# Fitting an antibody to an acidic site on a tetratricopeptide repeat protein

How does an antibody grip a surface where carboxylates sit right beside hydrocarbon? Acidic side chains are comfortable in water, and burying them is costly unless they get polar partners in return. Their nonpolar neighbours need a close fit instead. That is the problem posed by our target, a tetratricopeptide repeat protein from Pseudomonadota.

Here is the target: MPTENVIQKSAALRGKGKFDDAIELIERSIHNIDPDTKVIAWLEAFRAAKEKGDQALTRKYAELVASEEPDMPSVQDYL

And here is the antibody Fv we start from: VH: QVQLVQSGAEVKKPGASVKVSCKASGYSFNNRPLHWVRQAPGQGLEWIGKIFIIEDSVHFNQKFEDRATLTVDRSTSTVYMELSSLRSEDTAVYYCAKGKRREEDYWGQGTTVTVSS VL: DIQMTQSPSSLSASVGDRVTITCRTSGNVKRRLAWYQQKPGKAPKLLIYNIDDLADAVPSRFSGSGSGTDYTLTISSLQPEDFATYYCQHQNSGTSTFGGGTKVEIK

Here is the predicted structure of the unmutated complex.
């Protein structure tokens, strides 16, 4: 599955409220995602965790985003 | 191949504005920030600011915060840097550069902006 | 913001010399310190990232080191193509800062 399609499908699952499915899609796909795009994939998992209301998962994915781009604005309050 | 192609040289009078473009290709444009750096004749490198394209978020060196604007046209993969209220001290070569994760380094060719009365 | 003080501002050296350039920082760079080379009329070129990691296609005579607030770029045996200006750089959350530069000239 192309990298853009995985992220778009994860966002669609999140939009349907299927947060665990959105996160799982990112997790099983991450090692096939282009290195420059990994930050965007983790950002999508972060959004799903945040909208789910799961504070521990939100922090986990905020840290993964920050490992790729330390000053990504949207995750700063969750580190 | 990653490419950053900048607009051509500009000559401006004090008090005017300049808008420099940086067209990106060869990578996922939205996924990395794009930086602007300038260099006055005979001087060192000066960081102006960056744009996180995915989040529409800009960060500036405090020196430029009141005069600089970064915008993006995603349909053409182009970032614009606008600097207003130009002074002779703004005479410089202006570079865009792709934000890098690791060992990669990509810069535009530079745009000379000359401010003279 | 972290301030970057480079020294010396310039130096003269001969081919084959060991050259050392220093960068002193005002705070913790959290390993996000890089070194750039720039030749006249050209964009800067990355040499070293994360204090001591060599960028792609950079000759092994270039090395970086340092800890705390003191960082060093070393050229073990200066070559004719190494006459250039060198900059240290730090990228933190939200901002980036360059050192003032060190011009390496042929003696």
């Amino acid at each position: 599955m192309p990298t853009e399609n995985v992220i778009q499908k994860s966002a669609a699952l999140r939009g349907k409220g299927k947060f665990d499915d959105a996160i799982e899609l990112i997790e099983r796909s991450i090692h096939n995602i282009d290195p420059d795009t990994k930050v965007i994939a983790w950002l999508e998992a972060f959004r799903a965790a945040k909208e789910k209301g799961d504070q521990a998962l939100t922090r986990k994915y905020a840290e993964l985003v920050a490992s790729e781009e330390p000053d990504m604005p949207s995750v700063q309050d969750y580190l | 191949q990653v490419q950053l192609v900048q607009s051509g040289a500009e000559v401006k009078k004090p008090g005017a504005s300049v808008k420099v473009s940086c067209k990106a290709s060869g990578y996922s444009f939205n996924n990395r920030p794009l930086h602007w750096v300038r260099q006055a004749p005979g001087q060192g490198l000066e960081w102006i600011g960056k744009i996180f394209i995915i989040e529409d978020s800009v960060h500036f060196n405090q020196k430029f915060e009141d005069r600089a604007t970064l915008t993006v046209d995603r349909s053409t993969s182009t970032v614009y840097m606008e600097l207003s209220s130009l002074r002779s001290e703004d005479t410089a070569v202006y570079y865009c550069a792709k934000g890098k994760r690791r060992e990669e380094d990509y810069w535009g060719q530079g745009t000379t902006v000359t401010v003279s009365s | 913001d972290i301030q970057m003080t480079q020294s010396p501002s310039s130096l003269s050296a001969s081919v084959g010399d060991r050259v050392t350039i220093t960068c002193r920082t005002s705070g913790n760079v959290k390993r996000r310190l890089a070194w750039y080379q720039q030749k006249p009329g050209k964009a800067p070129k990355l040499l070293i990232y994360n204090i001591d990691d060599l960028a792609d296609a950079v000759p092994s005579r270039f090395s970086g080191s340092g800890s705390g607030t003191d960082y060093t770029l070393t050229i073990s045996s200066l070559q004719p193509e190494d006459f250039a200006t060198y900059y240290c750089q730090h990228q933190n959350s939200g901002t980036s800062t360059f050192g003032g530069g060190t011009k390496v000239e042929i003696k």

All the structures and binding effects we discuss are predicted by computation, and none has been measured. Residues are numbered sequentially along each chain, without an antibody numbering scheme. Each mutant is built on, and compared with, the best design so far, which we call the reference.

## Heavy-chain P33K and K50Y

We begin with heavy-chain P33K in CDR-H1 and K50Y in CDR-H2, and predicted affinity is far lower. In the reference, Pro33 rests against the target's Glu69, and Lys50 forms a salt bridge with its Asp71. The mutant cannot be placed reliably, so we have no new contacts to read. Losing either the proline's rigidity or the charge pair could be responsible. We keep the starting design.

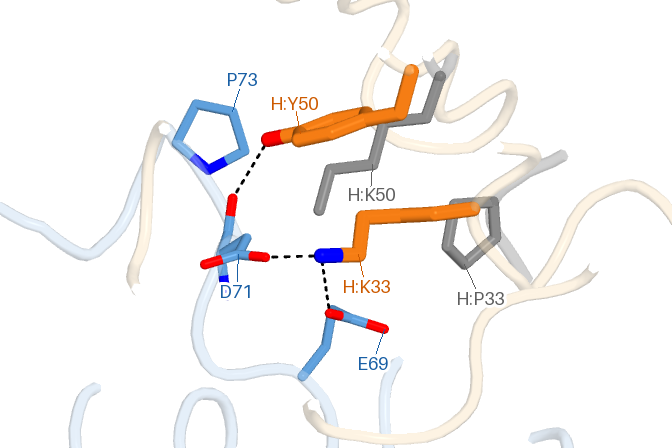
Heavy-chain P33K and K50Y, with old side chains in gray, new ones in orange, and target Glu69, Asp71 and Pro73 in blue. Only one of the repeated predictions is pictured each time, with dashes for its possible hydrogen bonds; the discussion ignores those that don't recur across predictions.

## Heavy-chain R32M and P33V

The heavy-chain pair R32M and P33V is expected to reduce affinity. Arg32 normally lies against target Asp36 and pairs with target Glu69, which Pro33 also touches. Methionine keeps much of arginine's length but has no charge to offer these acids. That may explain the loss, though the mutant's pose is uncertain and the proline is gone too. Neither substitution stays.

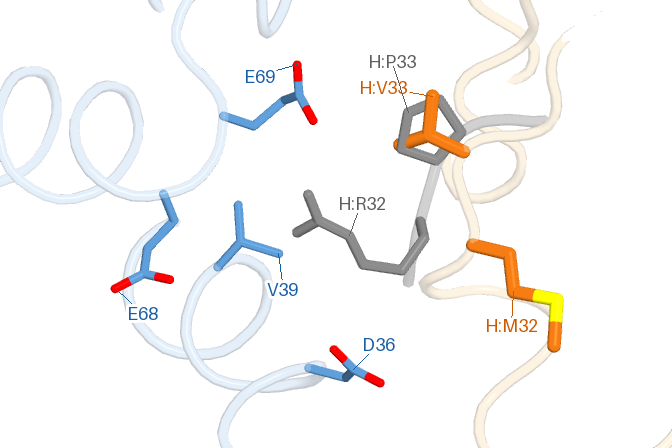
Heavy-chain R32M and P33V, laid onto the reference pose, near target Asp36, Val39, Glu68 and Glu69.

## Heavy-chain S57M

With heavy-chain S57M, in CDR-H2, predicted binding is essentially unchanged. Serine sits against the ring of target Pro73, and methionine does the same. A longer, greasier side chain apparently adds little here, so the reference stands.

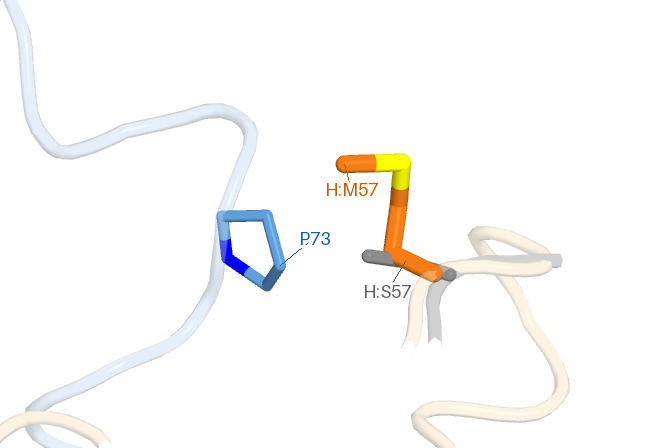
Heavy-chain S57M beside target Pro73.

## Heavy-chain N31W and F52W

Now take two tryptophans, heavy-chain N31W and F52W. This mutant is predicted to bind worse. Asn31 hydrogen-bonds to target Thr37 and touches Ile40, while Phe52 lies across the target's Glu69, Asp71, Met72 and Pro73. No dependable pose emerges with the larger rings. Crowding is plausible, but we cannot assign it to either position, and we drop both.

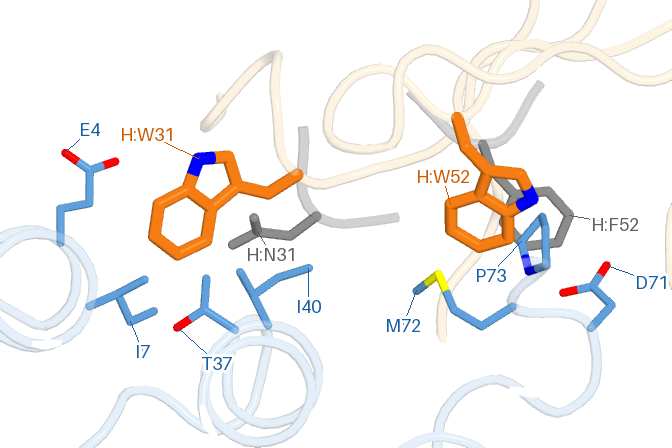
Heavy-chain N31W and F52W with target Glu4, Ile7, Thr37, Ile40, Asp71, Met72 and Pro73.

## Heavy-chain S28A

Heavy-chain S28A, in CDR-H1, leaves predicted affinity about where it is. Serine only grazes target Thr37, as does alanine, which suggests the hydroxyl is doing little at the interface. The reference is unchanged.

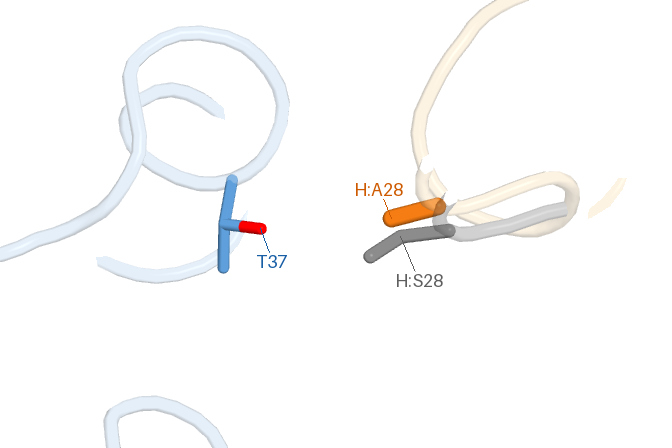
Heavy-chain S28A near target Thr37.

## Heavy-chain P33K and F52M

When heavy-chain P33K comes with F52M, predicted binding is reduced. Both original rings touch target Glu69, and the phenylalanine also covers the stretch from Asp71 to Pro73. Their flexible replacements may present a less defined surface, although the modelled complex is too uncertain to show it. We keep the reference. Every mutant lacking Pro33 has fared poorly, but always with a second substitution present.

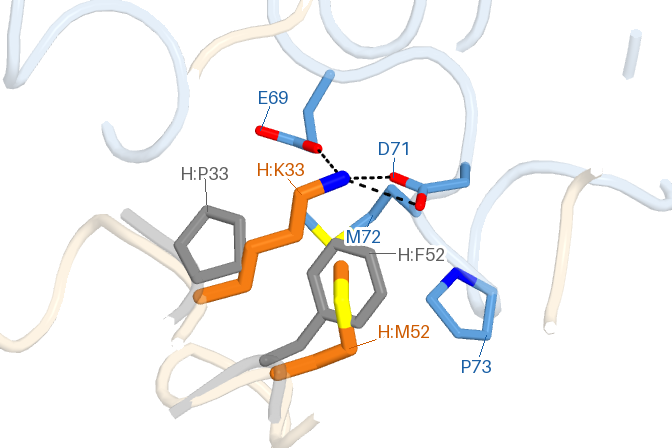
Heavy-chain P33K and F52M with target Glu69, Asp71, Met72 and Pro73.

## Light-chain G94Y and S96D

Moving to CDR-L3, light-chain G94Y and S96D together are expected to enhance affinity. The backbone of Gly94 hydrogen-bonds to target Asp71, whereas Tyr94 merely brushes the target's Pro73 and Gln76. Position 96 makes no lasting contact before or after.

The benefit may therefore be indirect. Target Asp71 gains a hydrogen bond from light-chain Gln91 and loses its salt bridge with heavy-chain Lys50. Heavy-chain Asn31 and Arg102 bond to the target backbone at Asp36 and Ser67, respectively, and heavy-chain Glu104 no longer holds its negative charge near Asp36. We carry both substitutions forward, unable to separate their effects.

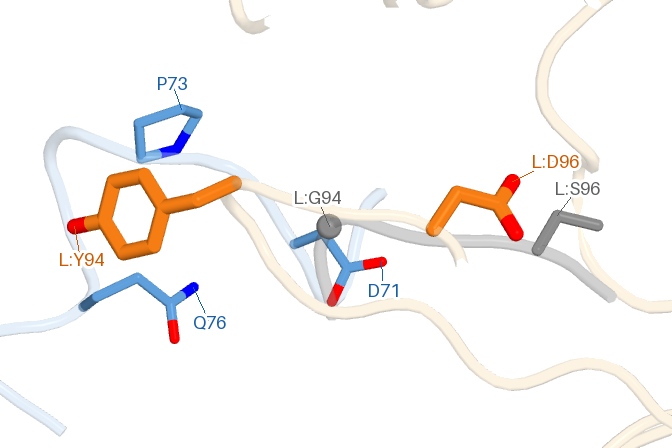
Light-chain G94Y and S96D with target Asp71, Pro73 and Gln76.

## Light-chain S93P

Next door, light-chain S93P gives higher predicted affinity. In the current reference, Ser93 hydrogen-bonds to target Gln76 and the backbone of Asp71, and it touches the target's Pro73. Proline gives up those bonds and simply nestles against Asp71 and Gln76. Heavy-chain Arg102 also loses its bond to target Ser67. The contacts alone do not explain the gain, but proline may stiffen the loop in a useful shape. Pro93 joins the reference.

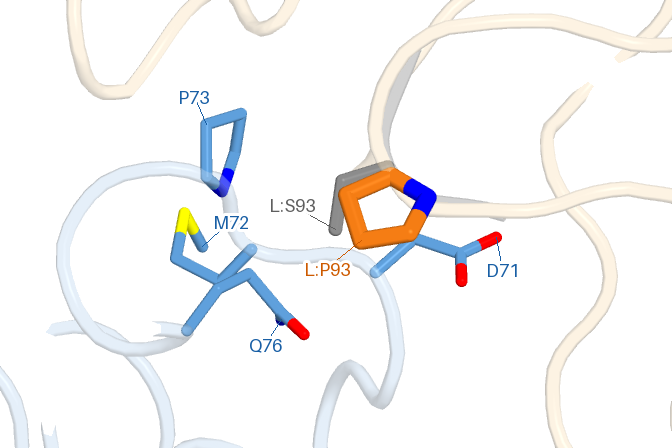
Light-chain S93P with target Asp71, Met72, Pro73 and Gln76.

## Heavy-chain I54P and light-chain P93Y

Combine heavy-chain I54P with light-chain P93Y, and the antibody is predicted to bind far worse. Ile54, in CDR-H2, covers a hydrophobic patch made of the target's Val39, Ile40, Leu43 and Met72. Proline would shorten that reach and constrain the backbone, while tyrosine removes the ring we just placed against target Asp71 and Gln76. Without a trustworthy pose, both remain suspects, and neither is kept.

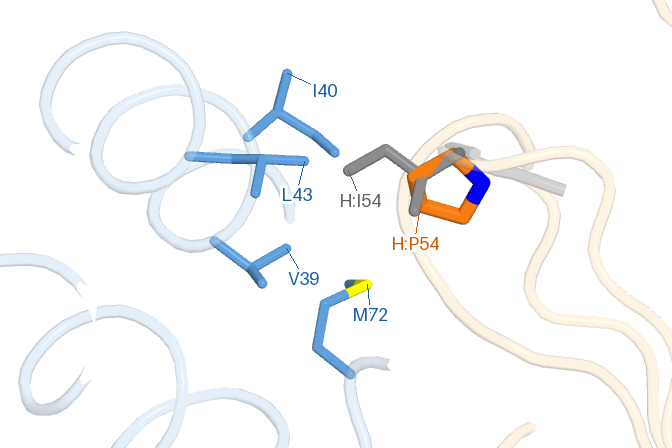
Heavy-chain I54P with target Val39, Ile40, Leu43 and Met72.

## Heavy-chain E55F and light-chain R32I

Predicted binding is sharply reduced by heavy-chain E55F with light-chain R32I. Glu55 lies against target Met72 and hydrogen-bonds to Ser74, while Arg32, in CDR-L1, now forms a salt bridge with target Asp71. Neither nonpolar side chain can supply those polar interactions, a likely cost, though we cannot tell where the replacements sit. The reference stays.

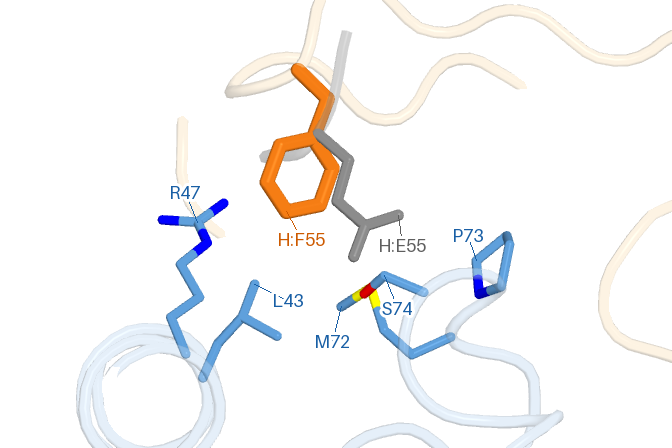
Heavy-chain E55F with target Leu43, Arg47, Met72, Pro73 and Ser74.

## Heavy-chain S28V and light-chain Y94M

Heavy-chain S28V with light-chain Y94M is predicted to bind about as well as the reference. Ser28 skims the target's Asp34, Asp36 and Thr37, and valine skims only Thr37. Met94 loses tyrosine's faint touch on target Pro73 and Gln76, while heavy-chain Ser57 settles against Pro73. We adopt neither substitution, but the aromatic ring at 94 looks dispensable.

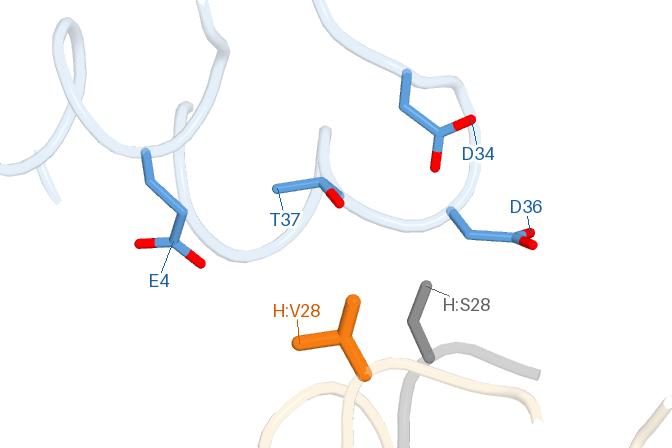
Heavy-chain S28V with target Glu4, Asp34, Asp36 and Thr37.

## Heavy-chain I54F

On its own, heavy-chain I54F lowers predicted affinity. Phenylalanine still reaches target Ile40 and Leu43, but loses isoleucine's contacts with Val39 and Met72. Heavy-chain Asn31 also lets go of Val39 and the Asp36 backbone. A salt bridge from heavy-chain Arg32 to target Glu69 and contact between light-chain Arg32 and target Pro70 appear, evidently without compensating. Shape seems to matter as well as hydrophobicity here, and we keep isoleucine.

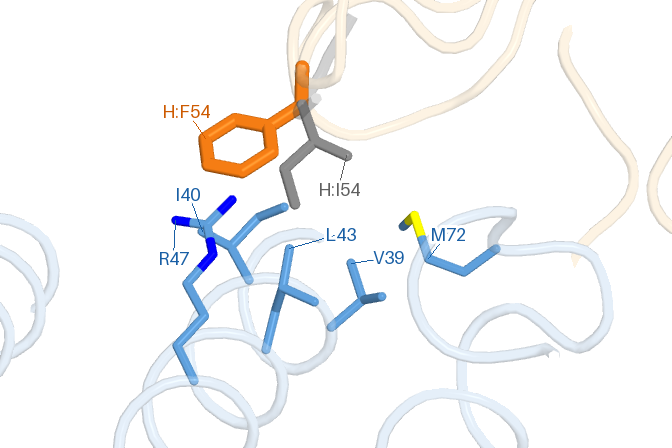
Heavy-chain I54F with target Val39, Ile40, Leu43, Arg47 and Met72.

## Heavy-chain S28N

With heavy-chain S28N, predicted binding is improved. Where serine makes only glancing contacts, asparagine hydrogen-bonds to target Glu4. Nearby, target Asp36 gains a hydrogen bond from heavy-chain Asn31 and a salt bridge with heavy-chain Arg32, although Asn31 and Pro33 lose touch with the target's Val39 and Glu69, respectively. Since alanine and valine bring no gain here, the likely advantage is a polar group that reaches farther than serine's. This becomes the reference.

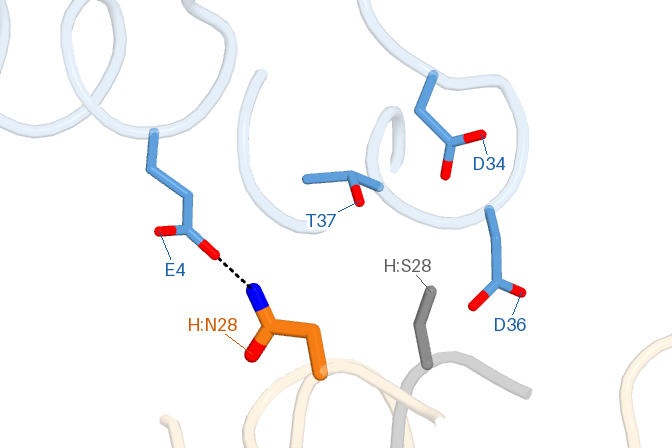
Heavy-chain S28N with target Glu4, Asp34, Asp36 and Thr37.

## Heavy-chain N31S and R32H

The mutant carrying heavy-chain N31S and R32H is predicted to bind better. Before the change, Asn31 hydrogen-bonds to target Asp36 and Thr37, and Arg32 forms salt bridges with target Asp36 and Glu69 while bonding to the Glu68 backbone. Afterward, Ser31 holds the backbone of Asp36 and His32 bonds to its side chain. Heavy-chain Asn28 now engages Asp36 through its own backbone and also bonds to Thr37.

So we lose salt bridges and still come out ahead. Perhaps smaller side chains let the loop fit more neatly around Asp36. Both go forward as a pair.

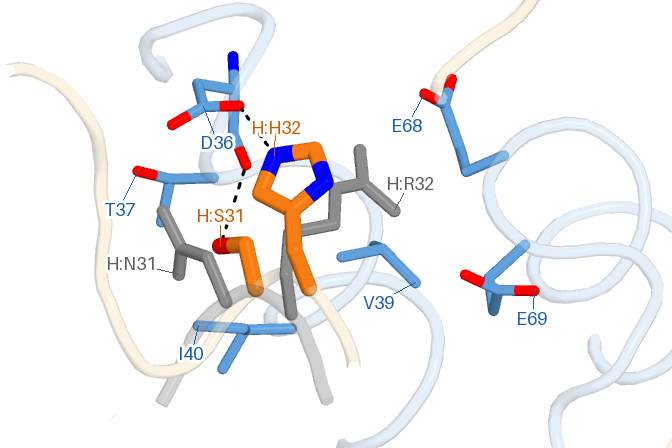
Heavy-chain N31S and R32H with target Asp36, Thr37, Val39, Ile40, Glu68 and Glu69.

## Heavy-chain S31G and E55D

Heavy-chain S31G and E55D each shorten a side chain, and together they are expected to reduce affinity greatly. Gly31 loses the bond to the target's Asp36 backbone and keeps only faint contacts, and neighbouring His32 loses its bond too. Asp55 has glutamate's charge, yet holds neither Met72 nor Ser74 of the target, presumably for lack of reach. With two loops affected at once, we cannot divide the blame. Both substitutions are discarded.

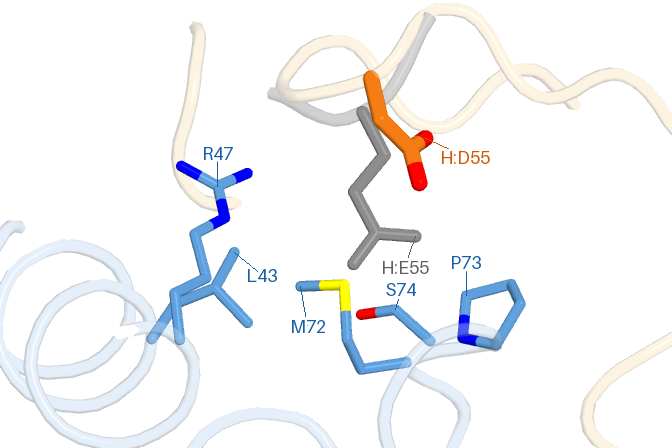
Heavy-chain E55D with target Leu43, Arg47, Met72, Pro73 and Ser74.

## Heavy-chain S57M and light-chain R32F

For heavy-chain S57M with light-chain R32F, predicted binding is roughly unchanged. Met57 makes fuller contact with target Pro73 than serine does. Phe32 gives up the salt bridge to target Asp71, and light-chain Gln91 loses its bond there as well. Heavy-chain Lys50, however, now pairs with Asp71, which may offset the loss. Some CDR-H2 packing also shifts, and we stay with the reference.

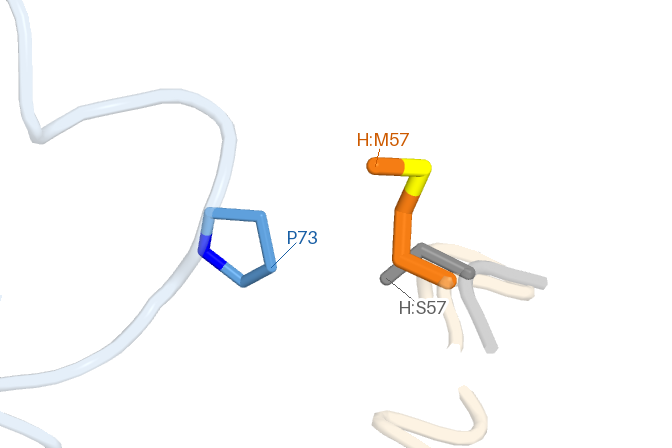
Heavy-chain S57M next to target Pro73.

## Heavy-chain F52W and light-chain P93V

Predicted affinity is lower with heavy-chain F52W and light-chain P93V. Tryptophan touches the same target residues as phenylalanine, and valine adds target Pro73 to proline's contacts with Asp71 and Gln76. Heavy-chain Glu55 even gains a salt bridge with target Arg47. These contacts do not account for the decline; a bulkier ring or a looser loop might. We retain Phe52 and Pro93.

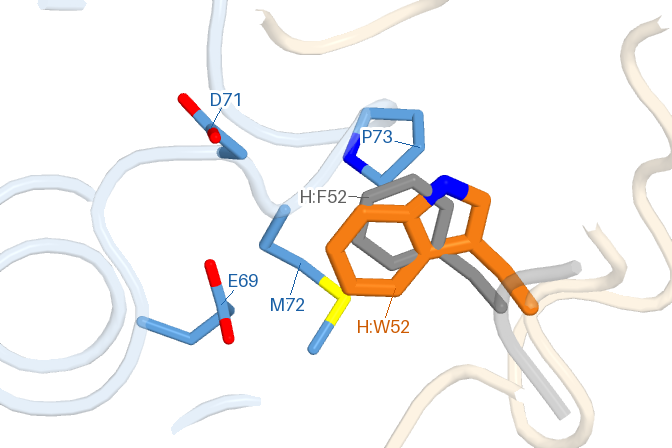
Heavy-chain F52W with target Glu69, Asp71, Met72 and Pro73.

## Heavy-chain N30L and S57R

Heavy-chain N30L together with S57R is expected to enhance affinity. Leu30, like asparagine, only brushes target Ile40. Arg57 lies against target Pro73, which serine hardly reaches in this reference, while heavy-chain Phe52 loses contact with target Met72. Remember that methionine also touches Pro73 without benefit, so that contact alone is an unlikely explanation. Arginine's charge may suit this acidic target, or leucine may help indirectly. We keep both.

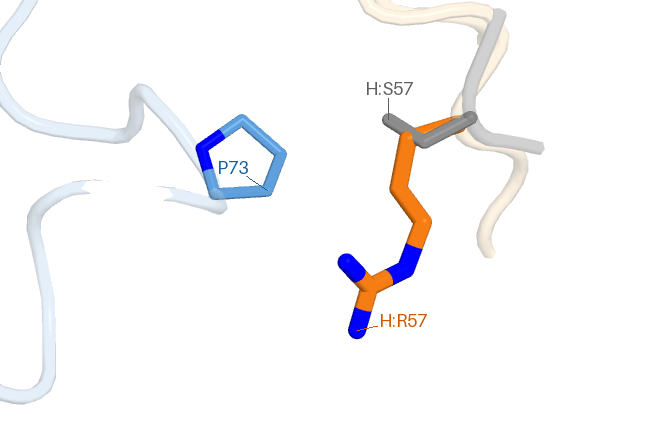
Heavy-chain S57R beside target Pro73.

## What this target wants from a binder

That mutant is our best design, and it is predicted to bind far better than the start. It carries heavy-chain S28N, N30L, N31S, R32H and S57R, with light-chain S93P, G94Y and S96D.

Here is its sequence: VH: QVQLVQSGAEVKKPGASVKVSCKASGYNFLSHPLHWVRQAPGQGLEWIGKIFIIEDRVHFNQKFEDRATLTVDRSTSTVYMELSSLRSEDTAVYYCAKGKRREEDYWGQGTTVTVSS VL: DIQMTQSPSSLSASVGDRVTITCRTSGNVKRRLAWYQQKPGKAPKLLIYNIDDLADAVPSRFSGSGSGTDYTLTISSLQPEDFATYYCQHQNPYTDTFGGGTKVEIK

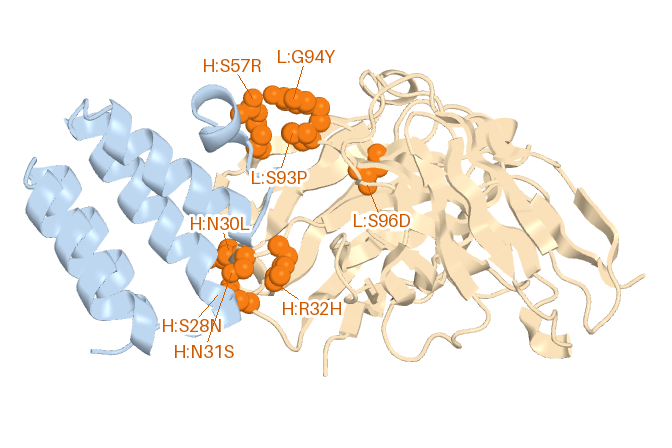
The whole final complex, with the target in pale blue, the binder in pale orange, and side chains that differ from the start as orange spheres.

Around the target's Asp36 and Thr37, the predictions favor compact hydrogen-bonding residues: heavy-chain Asn28, Ser31 and His32. At the target's Leu43 and Met72, they favor the branched aliphatic side chain of heavy-chain Ile54, alongside a Glu55 long enough to reach target Ser74.

Along the target's stretch from Glu69 to Gln76, they favor keeping the rings of heavy-chain Pro33 and Phe52 and light-chain Pro93. Heavy-chain Arg101 rests on target Pro70 and Arg57 on target Pro73, though the support for Arg57 is shared with Leu30. Target Asp71 seems to want a positive or hydrogen-bonding partner, supplied here by light-chain Arg32 and Gln91.

The predictions argue against phenylalanine at heavy-chain 54. Less directly, through paired substitutions, they discourage proline there, replacing heavy-chain Pro33 or Phe52, putting glycine or tryptophan at heavy-chain 31, and making heavy-chain 55 shorter or nonpolar. Overall, they favor well-placed hydrogen bonds and a close fit over extra bulk or simply more salt bridges.